# Design review: a nanobody against bacteriophage lambda head decoration protein D

The target was bacteriophage lambda head decoration protein D, from Negativicutes.

Target sequence: MASLETMTGVTYDELIAGPEVATMTKNVTFKSGTNVKRGALLSIDAGTGKVIATPAAIAAVEADAEHNIEAQDAVPAGVAVYIAKEDVDASAADAVGTVYTRGFFNREKLIASTGDTVTGHEEELRGVGIVLSSLK

Starting nanobody, numbered sequentially rather than by an antibody scheme: QVQLVEYGGGSVQAGGYLRLSCVASGSNFPYFSMGWYRQAPGKERELVASITEEGKTNYADSVKGRFTISRDNAKNTVYLQMNSLKPEDTAVYYCAARPSWAPGYLKWGQGTQVTVSS

A model of the two together, with the target as the first chain:
């Protein structure tokens, strides 16, 4: 008789760190131009109310008269309020996708935008019920 | 980090045309509304044309019907097609980016000179 191999470990992404905070989800509209992976930090776009990948801060520009560069203020990062539950490709048009609004997440599996950090968003995430695992 | 670099400035005779481009480095270009501003010597910088993330355009009355703004998100580029140029259009033209998540902020390029001769 041929034996059946039982597969263990159904998922390996380990995005959810544990049950200490119950997960909650909802469907949202992702703004056109957004392309995110499961675990991405997400913000709400001020103008449209649609969801975007949390933008990194933009550094200030120092004045440089030799090169005709005017001073420009730094732009703050977006405020992270959700975690992407699934990959969402809204690069060409708005798309509906599911987000976590609450839960306990493995910080090492979260995805910040290039030039940003997960840790920099931890307190604002905690304020909405998204708790991150301890630093290792 | 966002940097804006303008191209396509130069000198042209009245009635001529030029096409400016502004290339943005960095990610998140789809989250910026874009604009062209100009500044003649001794004058305040003024909005010429703007385009939202969704492609809605707005123009100053002085250029309406002559200038066309457009964007190509795949190339991180915004364009200004300038037709029927007048000596009054002579200015340094600046690309500007407004982040949709922080609309009180504006990022600028270094500018490109446009000179229109009679």
């Amino acid at each position: 008789m041929a034996s059946l191999e039982t597969m263990t470990g159904v998922t390996y992404d380990e995005l959810i760190a544990g049950p200490e905070v119950a997960t909650m989800t909802k469907n949202v509209t992702f703004k056109s131009g957004t392309n995110v992976k499961r675990g991405a930090l997400l913000s709400i776009d001020a103008g449209t109310g649609k969801v975007i990948a949390t933008p990194a801060a933009i550094a200030a520009v120092e004045a440089d008269a030799e090169h005709n560069i005017e001073a420009q203020d730094a732009v703050p990062a977006g405020v992270a309020v959700y975690i992407a539950k699934e990959d969402v490709d809204a690069s060409a048009a708005d798309a509906v996708g599911t987000v976590y609004t609450r839960g306990f997440f493995n910080r090492e599996k979260l995805i910040a935008s290039t030039g940003d950090t997960v840790t920099g968003h931890e307190e604002e995430l905690r304020g909405v019920g998204i708790v991150l695992s301890s630093l290792k | 980090q966002v940097q804006l670099v303008e191209y396509g400035g130069g000198s042209v005779q009245a009635g001529g045309y030029l096409r400016l481009s502004c290339v943005a480095s960095g990610s998140n270009f789809p989250y910026f509304s874009m604009g062209w501003y100009r500044q003649a010597p001794g004058k305040e910088r003024e909005l010429v044309a703007s385009i939202t993330e969704e492609g809605k355009t707005n123009y100053a009355d002085s250029v309406k019907g002559r200038f066309t703004i457009s964007r190509d998100n795949a190339k991180n580029t915004v364009y200004l097609q300038m037709n029927s140029l007048k000596p009054e259009d002579t200015a340094v033209y600046y690309c500007a980016a407004r982040p949709s998540w922080a609309p009180g902020y504006l990022k600028w390029g270094q500018g490109t000179q446009v000179t229109v001769s009679s």

All structures and effects on binding described here were computational predictions, judged from modelled interfaces rather than measured.

## The CDR3 and CDR1 contacts

The first candidate carried Lys107→Ser in CDR3, and the model predicted weaker binding than for the starting design, which served as the template until bettered. The lysine had lain against target Ile58, Gln72 and Val75 and hydrogen-bonded to the backbone of target Ala59 and Asp73. Serine only grazed this patch, and was probably too short to cover it.

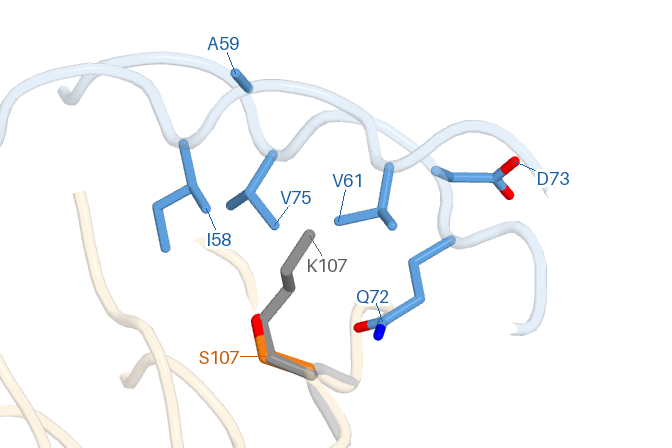
Lys107→Ser, with the old side chain in gray, the new one in orange and target residues, including Ile58, Gln72 and Val75, in blue. Dashes in these pictures mark polar contacts in a single prediction; a bond that most other predictions lack is treated as absent in the text.

For Tyr31→Trp/Tyr105→Thr, predicted affinity showed a steep decline from the template. In CDR1, tryptophan kept the hydrogen bond to target Thr34 but lost the one to the backbone of target Ala53. In CDR3, Tyr105 had stretched along target Asp73 to Pro76, whereas threonine reached only Val75. Binder Gln110 also left target Ile69. This pair alone could not show which change mattered.

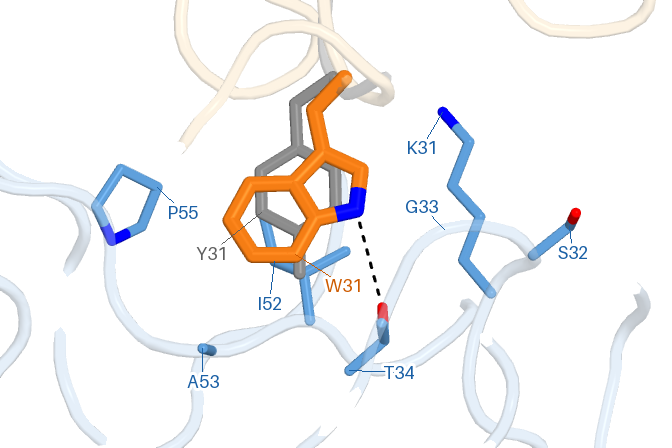
Tyr31→Trp beside target Gly33, Thr34, Ile52, Ala53 and Pro55.

Following Lys107→Glu, computed affinity decreased relative to the template. Glutamate still rested on target Ile58 and Val75, but the backbone hydrogen bonds and the contact with target Gln72 disappeared, and binder Gln1, Tyr105 and Gln110 also lost contacts. A carboxylate cannot donate hydrogen bonds to backbone carbonyls, and its charge may have been unwelcome near target Asp73.

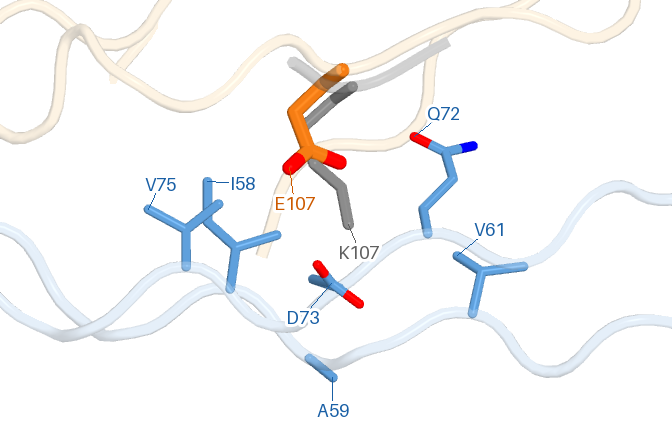
Lys107→Glu among target Ile58, Ala59, Gln72, Asp73 and Val75.

The model's output for Tyr31→Trp alone was severely impaired binding, so this change could do great harm without any change at binder position 105. The indole met target Thr34, Ile52 and Ala53, but lacked tyrosine's hydrogen bonds and its contact with target Pro55. The site appeared to suit a hydroxyl-tipped ring better than extra aromatic bulk.

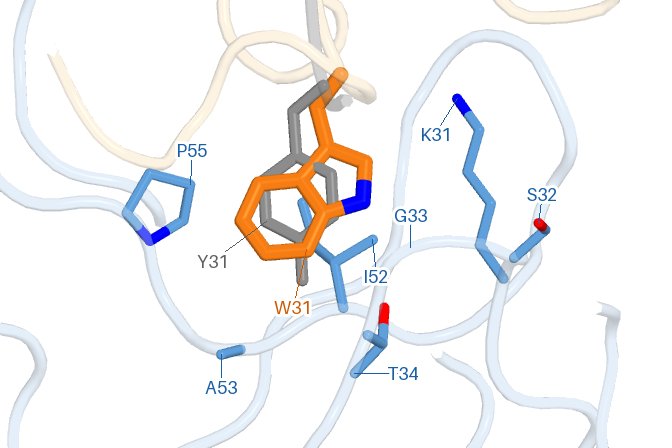
Tyr31→Trp with target Thr34, Ile52, Ala53 and Pro55.

## CDR3 opposite target Asp45

The affinity prediction for Ser100→Pro was a large drop from the template. Serine's hydrogen bond to target Asp45 gave way to simple packing. Farther off, binder Tyr31 lost target Pro55, binder Phe32 lost target Ile58, and binder Lys107 lost its bond to target Ala59. Proline restricts the backbone and has no amide hydrogen, so these scattered losses suggested a distorted CDR3.

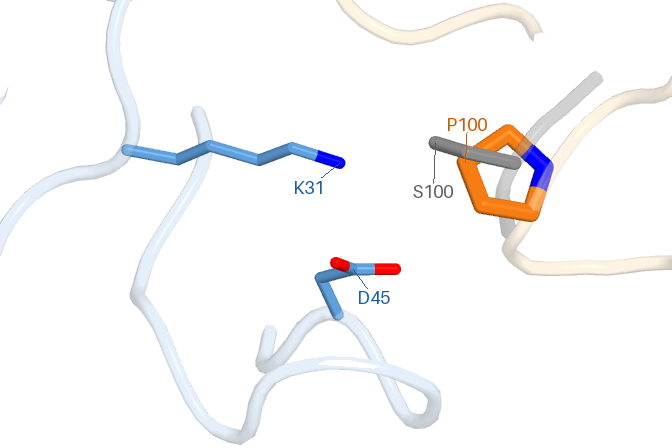
Ser100→Pro next to target Lys31 and Asp45.

After Phe32→Val/Ser100→Gln, modelled affinity fell far below the template's. Binder Phe32 in CDR1 had leaned on target Ile58, and binder Ser100 had bonded to target Asp45. The model could not place this candidate reliably, so there were no new contacts to explain the result or to separate the changes.

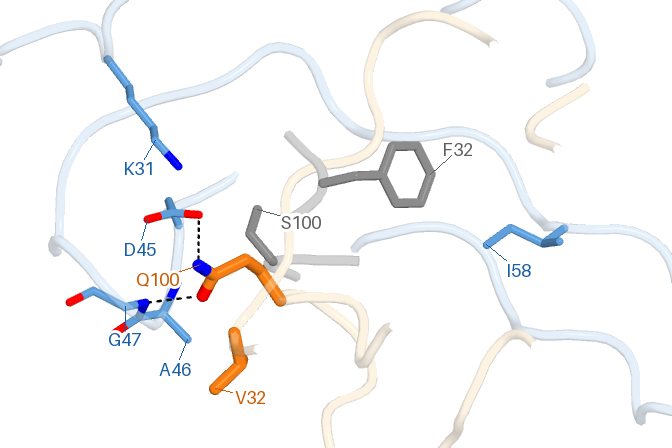
Phe32→Val/Ser100→Gln with target Lys31, Asp45, Ala46 and Ile58.

For Glu54→Asp/Ser100→Gln, the model returned much weaker binding. Glu54 in CDR2 had only brushed target Lys31 and Thr48, and the shorter aspartate made no lasting contact. Glutamine hardly engaged target Lys31 and Asp45, and binder Tyr31 slipped off target Pro55. Both candidates containing Gln100 fared badly, hinting that a long side chain fitted poorly there, although it was never tested alone.

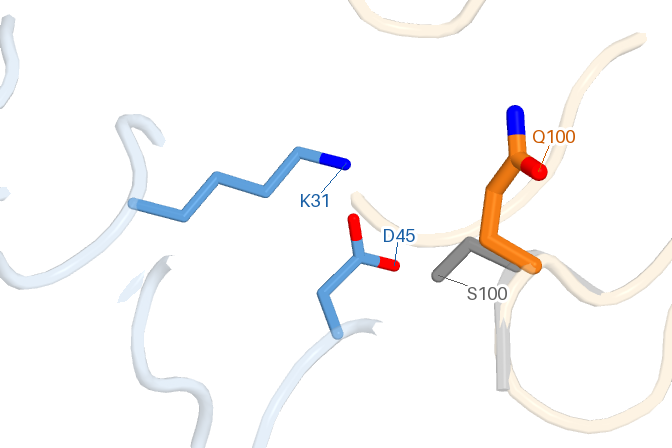
Ser100→Gln near target Lys31 and Asp45.

## The aromatic side chains of CDR1 and CDR3

Tyr31→Ile was assessed as a decline in predicted affinity from the template. Isoleucine retained the hydrophobic contact with target Ile52, but lost target Pro55 and had no polar group to offer target Thr34 or Ala53. Binder Lys107 also let go of target Gln72 and Asp73. As with tryptophan, hydrophobic surface seemed a poor substitute for tyrosine's combination of packing and hydrogen bonding.

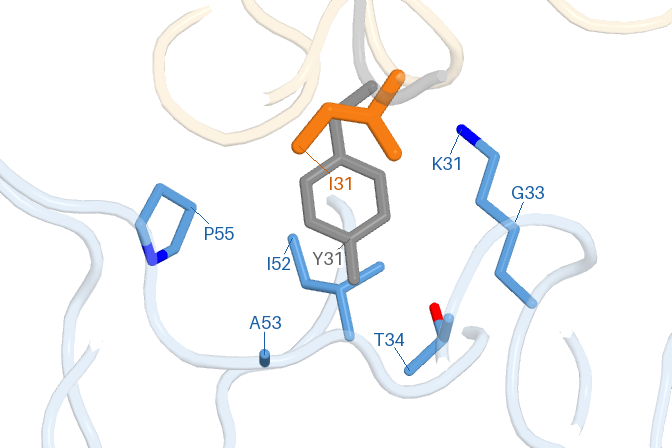
Tyr31→Ile facing target Thr34, Ile52, Ala53 and Pro55.

With Tyr105→Trp, the binder's expected affinity decreased against the template. Tryptophan stayed on target Val75 and Pro76 and added a hydrogen bond to the backbone of target Ala74, but no longer lay against Asp73 and Ala74 in that loop. A close fit along the loop may have been worth more than the added bond.

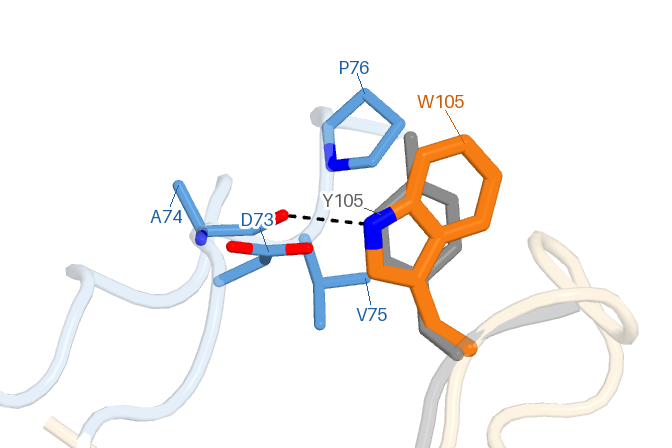
Tyr105→Trp along target Asp73, Ala74, Val75 and Pro76.

Modelling of Tyr31→Arg/Trp101→Tyr indicated greatly impaired binding. In the template, Trp101 of CDR3 had nestled among target Pro55, Ile58, Val75 and Gly78 and bonded to the backbone of target Pro76, while binder Tyr31 held target Thr34, Ile52 and Ala53. No dependable arrangement emerged for the candidate. Disturbing both aromatic sites plausibly removed too much support, though their shares could not be separated.

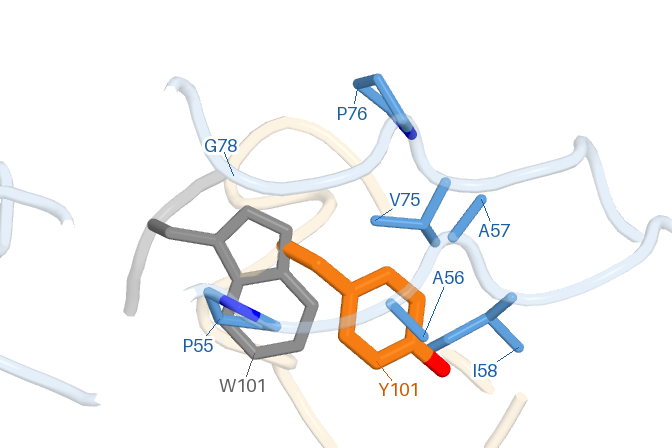
Trp101→Tyr laid onto the template's pose, with target Pro55, Ile58, Val75, Pro76 and Gly78.

The computed verdict on Ser100→Pro/Tyr105→Leu was a sharp loss of affinity relative to the template. Proline again touched target Asp45 without bonding to it, and leucine kept only target Val75 from the stretch that tyrosine had covered. Binder Tyr31, Phe32 and Lys107 lost the same contacts as with proline alone, so proline could have accounted for much of the damage.

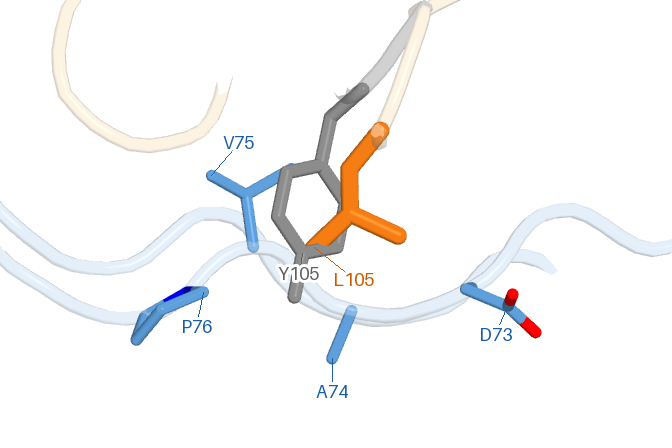
Tyr105→Leu beside target Asp73 to Pro76.

## CDR2 and its neighbours around target Lys31

Following Asn28→Leu/Glu53→Ser, predicted affinity increased over the template. In CDR1, asparagine had merely skimmed target Pro55 and Ala56, whereas leucine settled against target Ile58. In CDR2, Glu53 had formed a salt bridge with target Lys31, but at the price of sitting near the similarly charged target Asp45. Serine hydrogen-bonded to that lysine instead, and binder Glu54 gained salt bridges to target Lys31 and Lys50 and contact with target Thr48.

Binder Tyr31 lost target Pro55, and binder Lys107 exchanged its packing on target Gln72 and its bond to target Asp73 for a hydrogen bond to Gln72. The gain could have come from hydrophobic contact, better charge pairing or both. Both changes were carried forward in the new template.

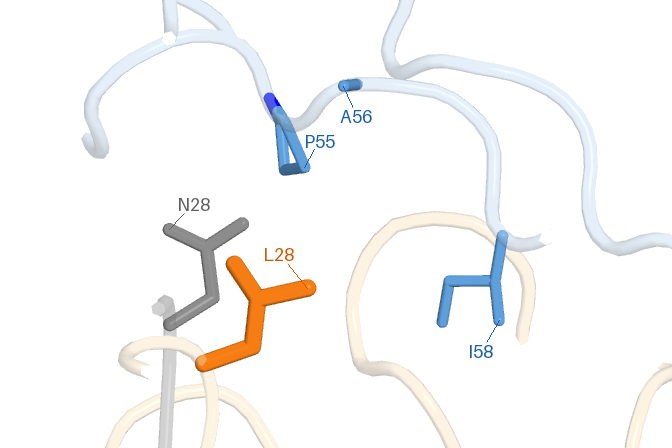
Asn28→Leu with target Pro55, Ala56 and Ile58.

The model's output for Ser53→Arg/Glu54→Lys was far weaker binding than for this new template. The replaced residues had supplied the hydrogen bond to target Lys31 and the salt bridges to target Lys31 and Lys50. Positive charges facing those lysines would probably be repelled, but the predicted complex was too uncertain to show it.

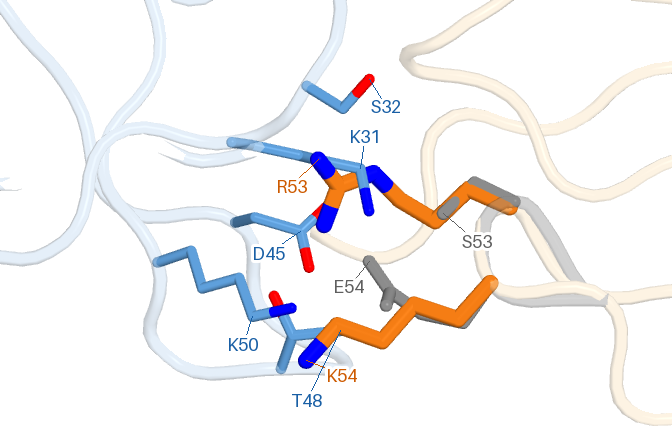
Ser53→Arg/Glu54→Lys superimposed on the template's pose, near target Lys31, Asp45, Thr48 and Lys50.

For Glu54→Lys/Lys107→His, the affinity prediction was a major decline from the template. The first change reversed the charge paired with target Lys31 and Lys50, and the second shortened the side chain spanning target Ile58 and Val75. The model found no convincing placement. Charge reversal was a reasonable suspect, being shared with the previous candidate, but neither candidate isolated it.

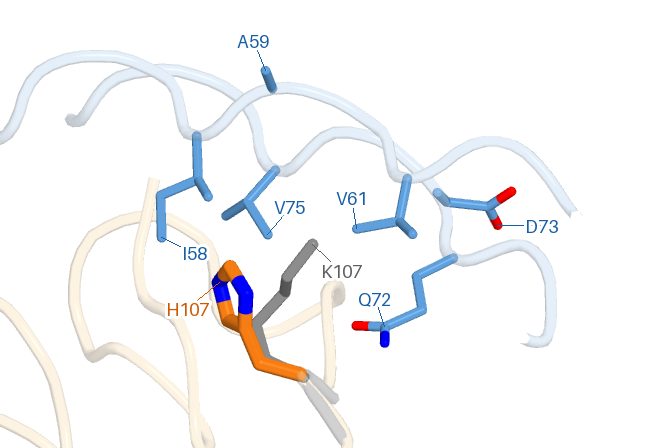
Lys107→His laid onto the template's pose, among target Ile58, Ala59, Gln72 and Val75.

After Tyr31→Asn/Ser53→Lys, computed affinity dropped steeply against the template. Asparagine scarcely reached target Lys31 and Ile52 and reproduced none of tyrosine's hydrogen bonds, while the new lysine lost serine's bond to target Lys31. Binder Pro30 left target Gly33, and binder Glu54 disengaged from target Lys31 and Thr48. A missing ring and opposed positive charges may both have loosened this side of the interface.

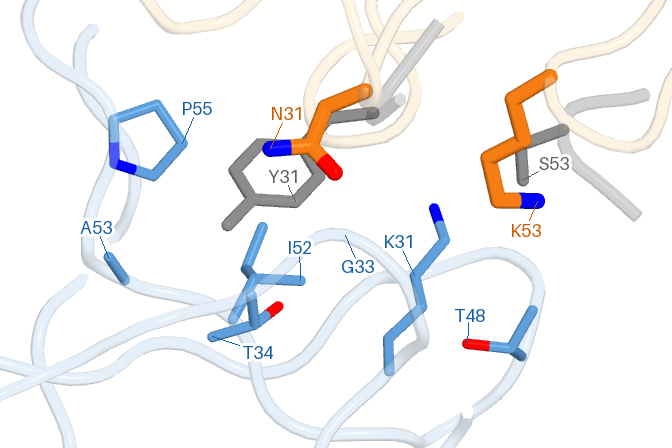
Tyr31→Asn/Ser53→Lys with target Lys31, Gly33, Thr34, Thr48 and Ile52.

## CDR3 from target Val75 to Asp45

For Lys107→Ile, the model predicted essentially unaltered binding, and the template kept its lysine. Isoleucine held on to target Val75 but gave up target Ile58 and the hydrogen bonds to target Ala59 and Gln72. Binder Phe32 also lost target Ile58. The contacts did not explain why this cost so little, but the result suggested that lysine's charge and bonds were dispensable in this template.

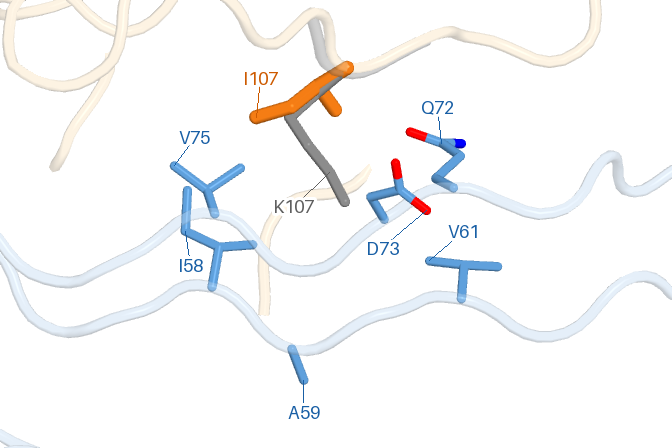
Lys107→Ile beside target Ile58, Ala59, Gln72 and Val75.

Trp101→Ser registered a large fall in predicted affinity from the template. The indole had filled the space between target Pro55, Ile58, Val75 and Gly78 and bonded to the backbone of target Pro76. With serine, the model settled on no trustworthy binding mode. Because this change came alone, it supported reading Trp101 as an anchor that a small polar residue could not replace.

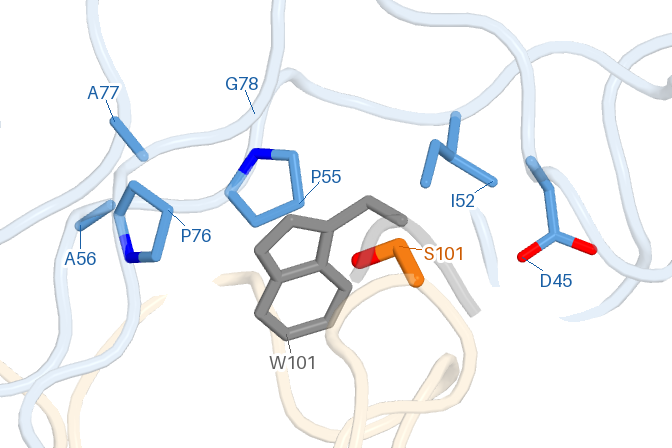
Trp101→Ser with target Ile52, Pro55, Pro76 and Gly78.

With Ser100→Val, modelled affinity rose above the template's, and the change was kept. Valine traded the hydrogen bond to target Asp45 for packing against it, while preserving a backbone-to-backbone hydrogen bond with target Ala46. Binder Tyr31 regained target Pro55 and binder Trp101 reached target Ile52, although binder Tyr105 lost target Asp73 and binder Glu54 came near the like charge of target Asp45. A compact branched residue probably improved the fit without proline's backbone constraint or glutamine's length.

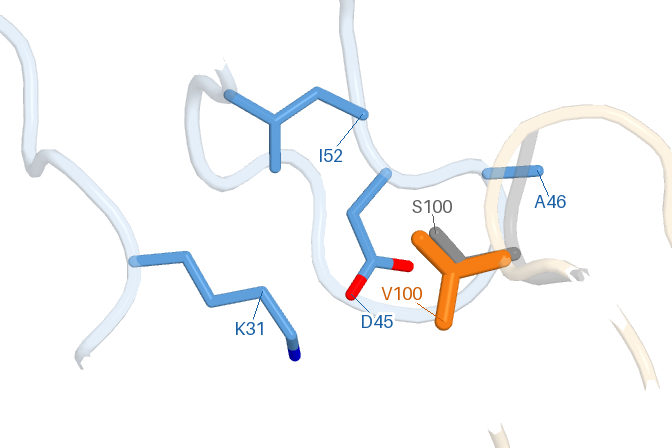
Ser100→Val among target Lys31, Asp45, Ala46 and Ile52.

## The interface as a whole

The best design overall carried Asn28→Leu/Glu53→Ser/Ser100→Val. It was predicted to bind better than the starting nanobody, and its interface was modelled with confidence.

Final sequence: QVQLVEYGGGSVQAGGYLRLSCVASGSLFPYFSMGWYRQAPGKERELVASITSEGKTNYADSVKGRFTISRDNAKNTVYLQMNSLKPEDTAVYYCAARPVWAPGYLKWGQGTQVTVSS

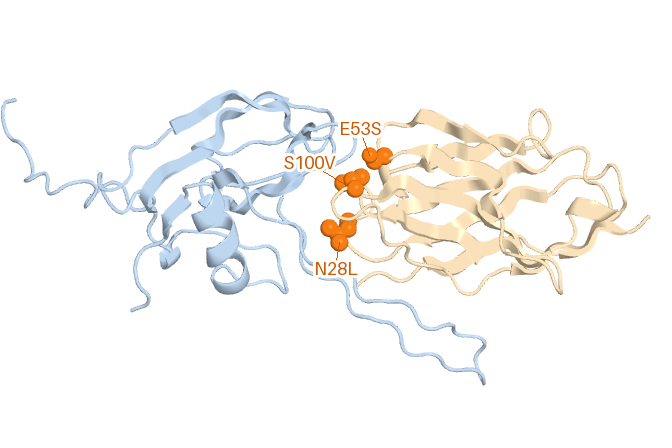
The whole final complex, with the target in pale blue, the binder in pale orange and the side chains that differ from the start as orange spheres.

The predictions favored a binder built around Tyr31 and Trp101. Tyrosine covered target Ile52 while bonding to target Thr34 and Ala53, and neither tryptophan nor isoleucine matched it. Trp101 supplied a large ring for the hydrophobic patch around target Pro55, Ile58 and Val75. At binder position 105, tyrosine did best along the target loop ending at Pro76. Binder position 107 accepted lysine or, in the later template, isoleucine, while serine and glutamate were disfavored in the starting design.

Near target Asp45, the predictions favored a compact valine at binder position 100, with its backbone free to bond to target Ala46. They also favored a small neutral residue at binder position 53 together with a hydrophobic one at 28, a benefit seen only as a pair, and retaining binder Glu54 opposite target Lys31 and Lys50. They argued against replacing the aromatic anchors and against proline at binder position 100. On the weaker evidence of combined changes, they also discouraged glutamine there and positive charge at binder positions 53 and 54.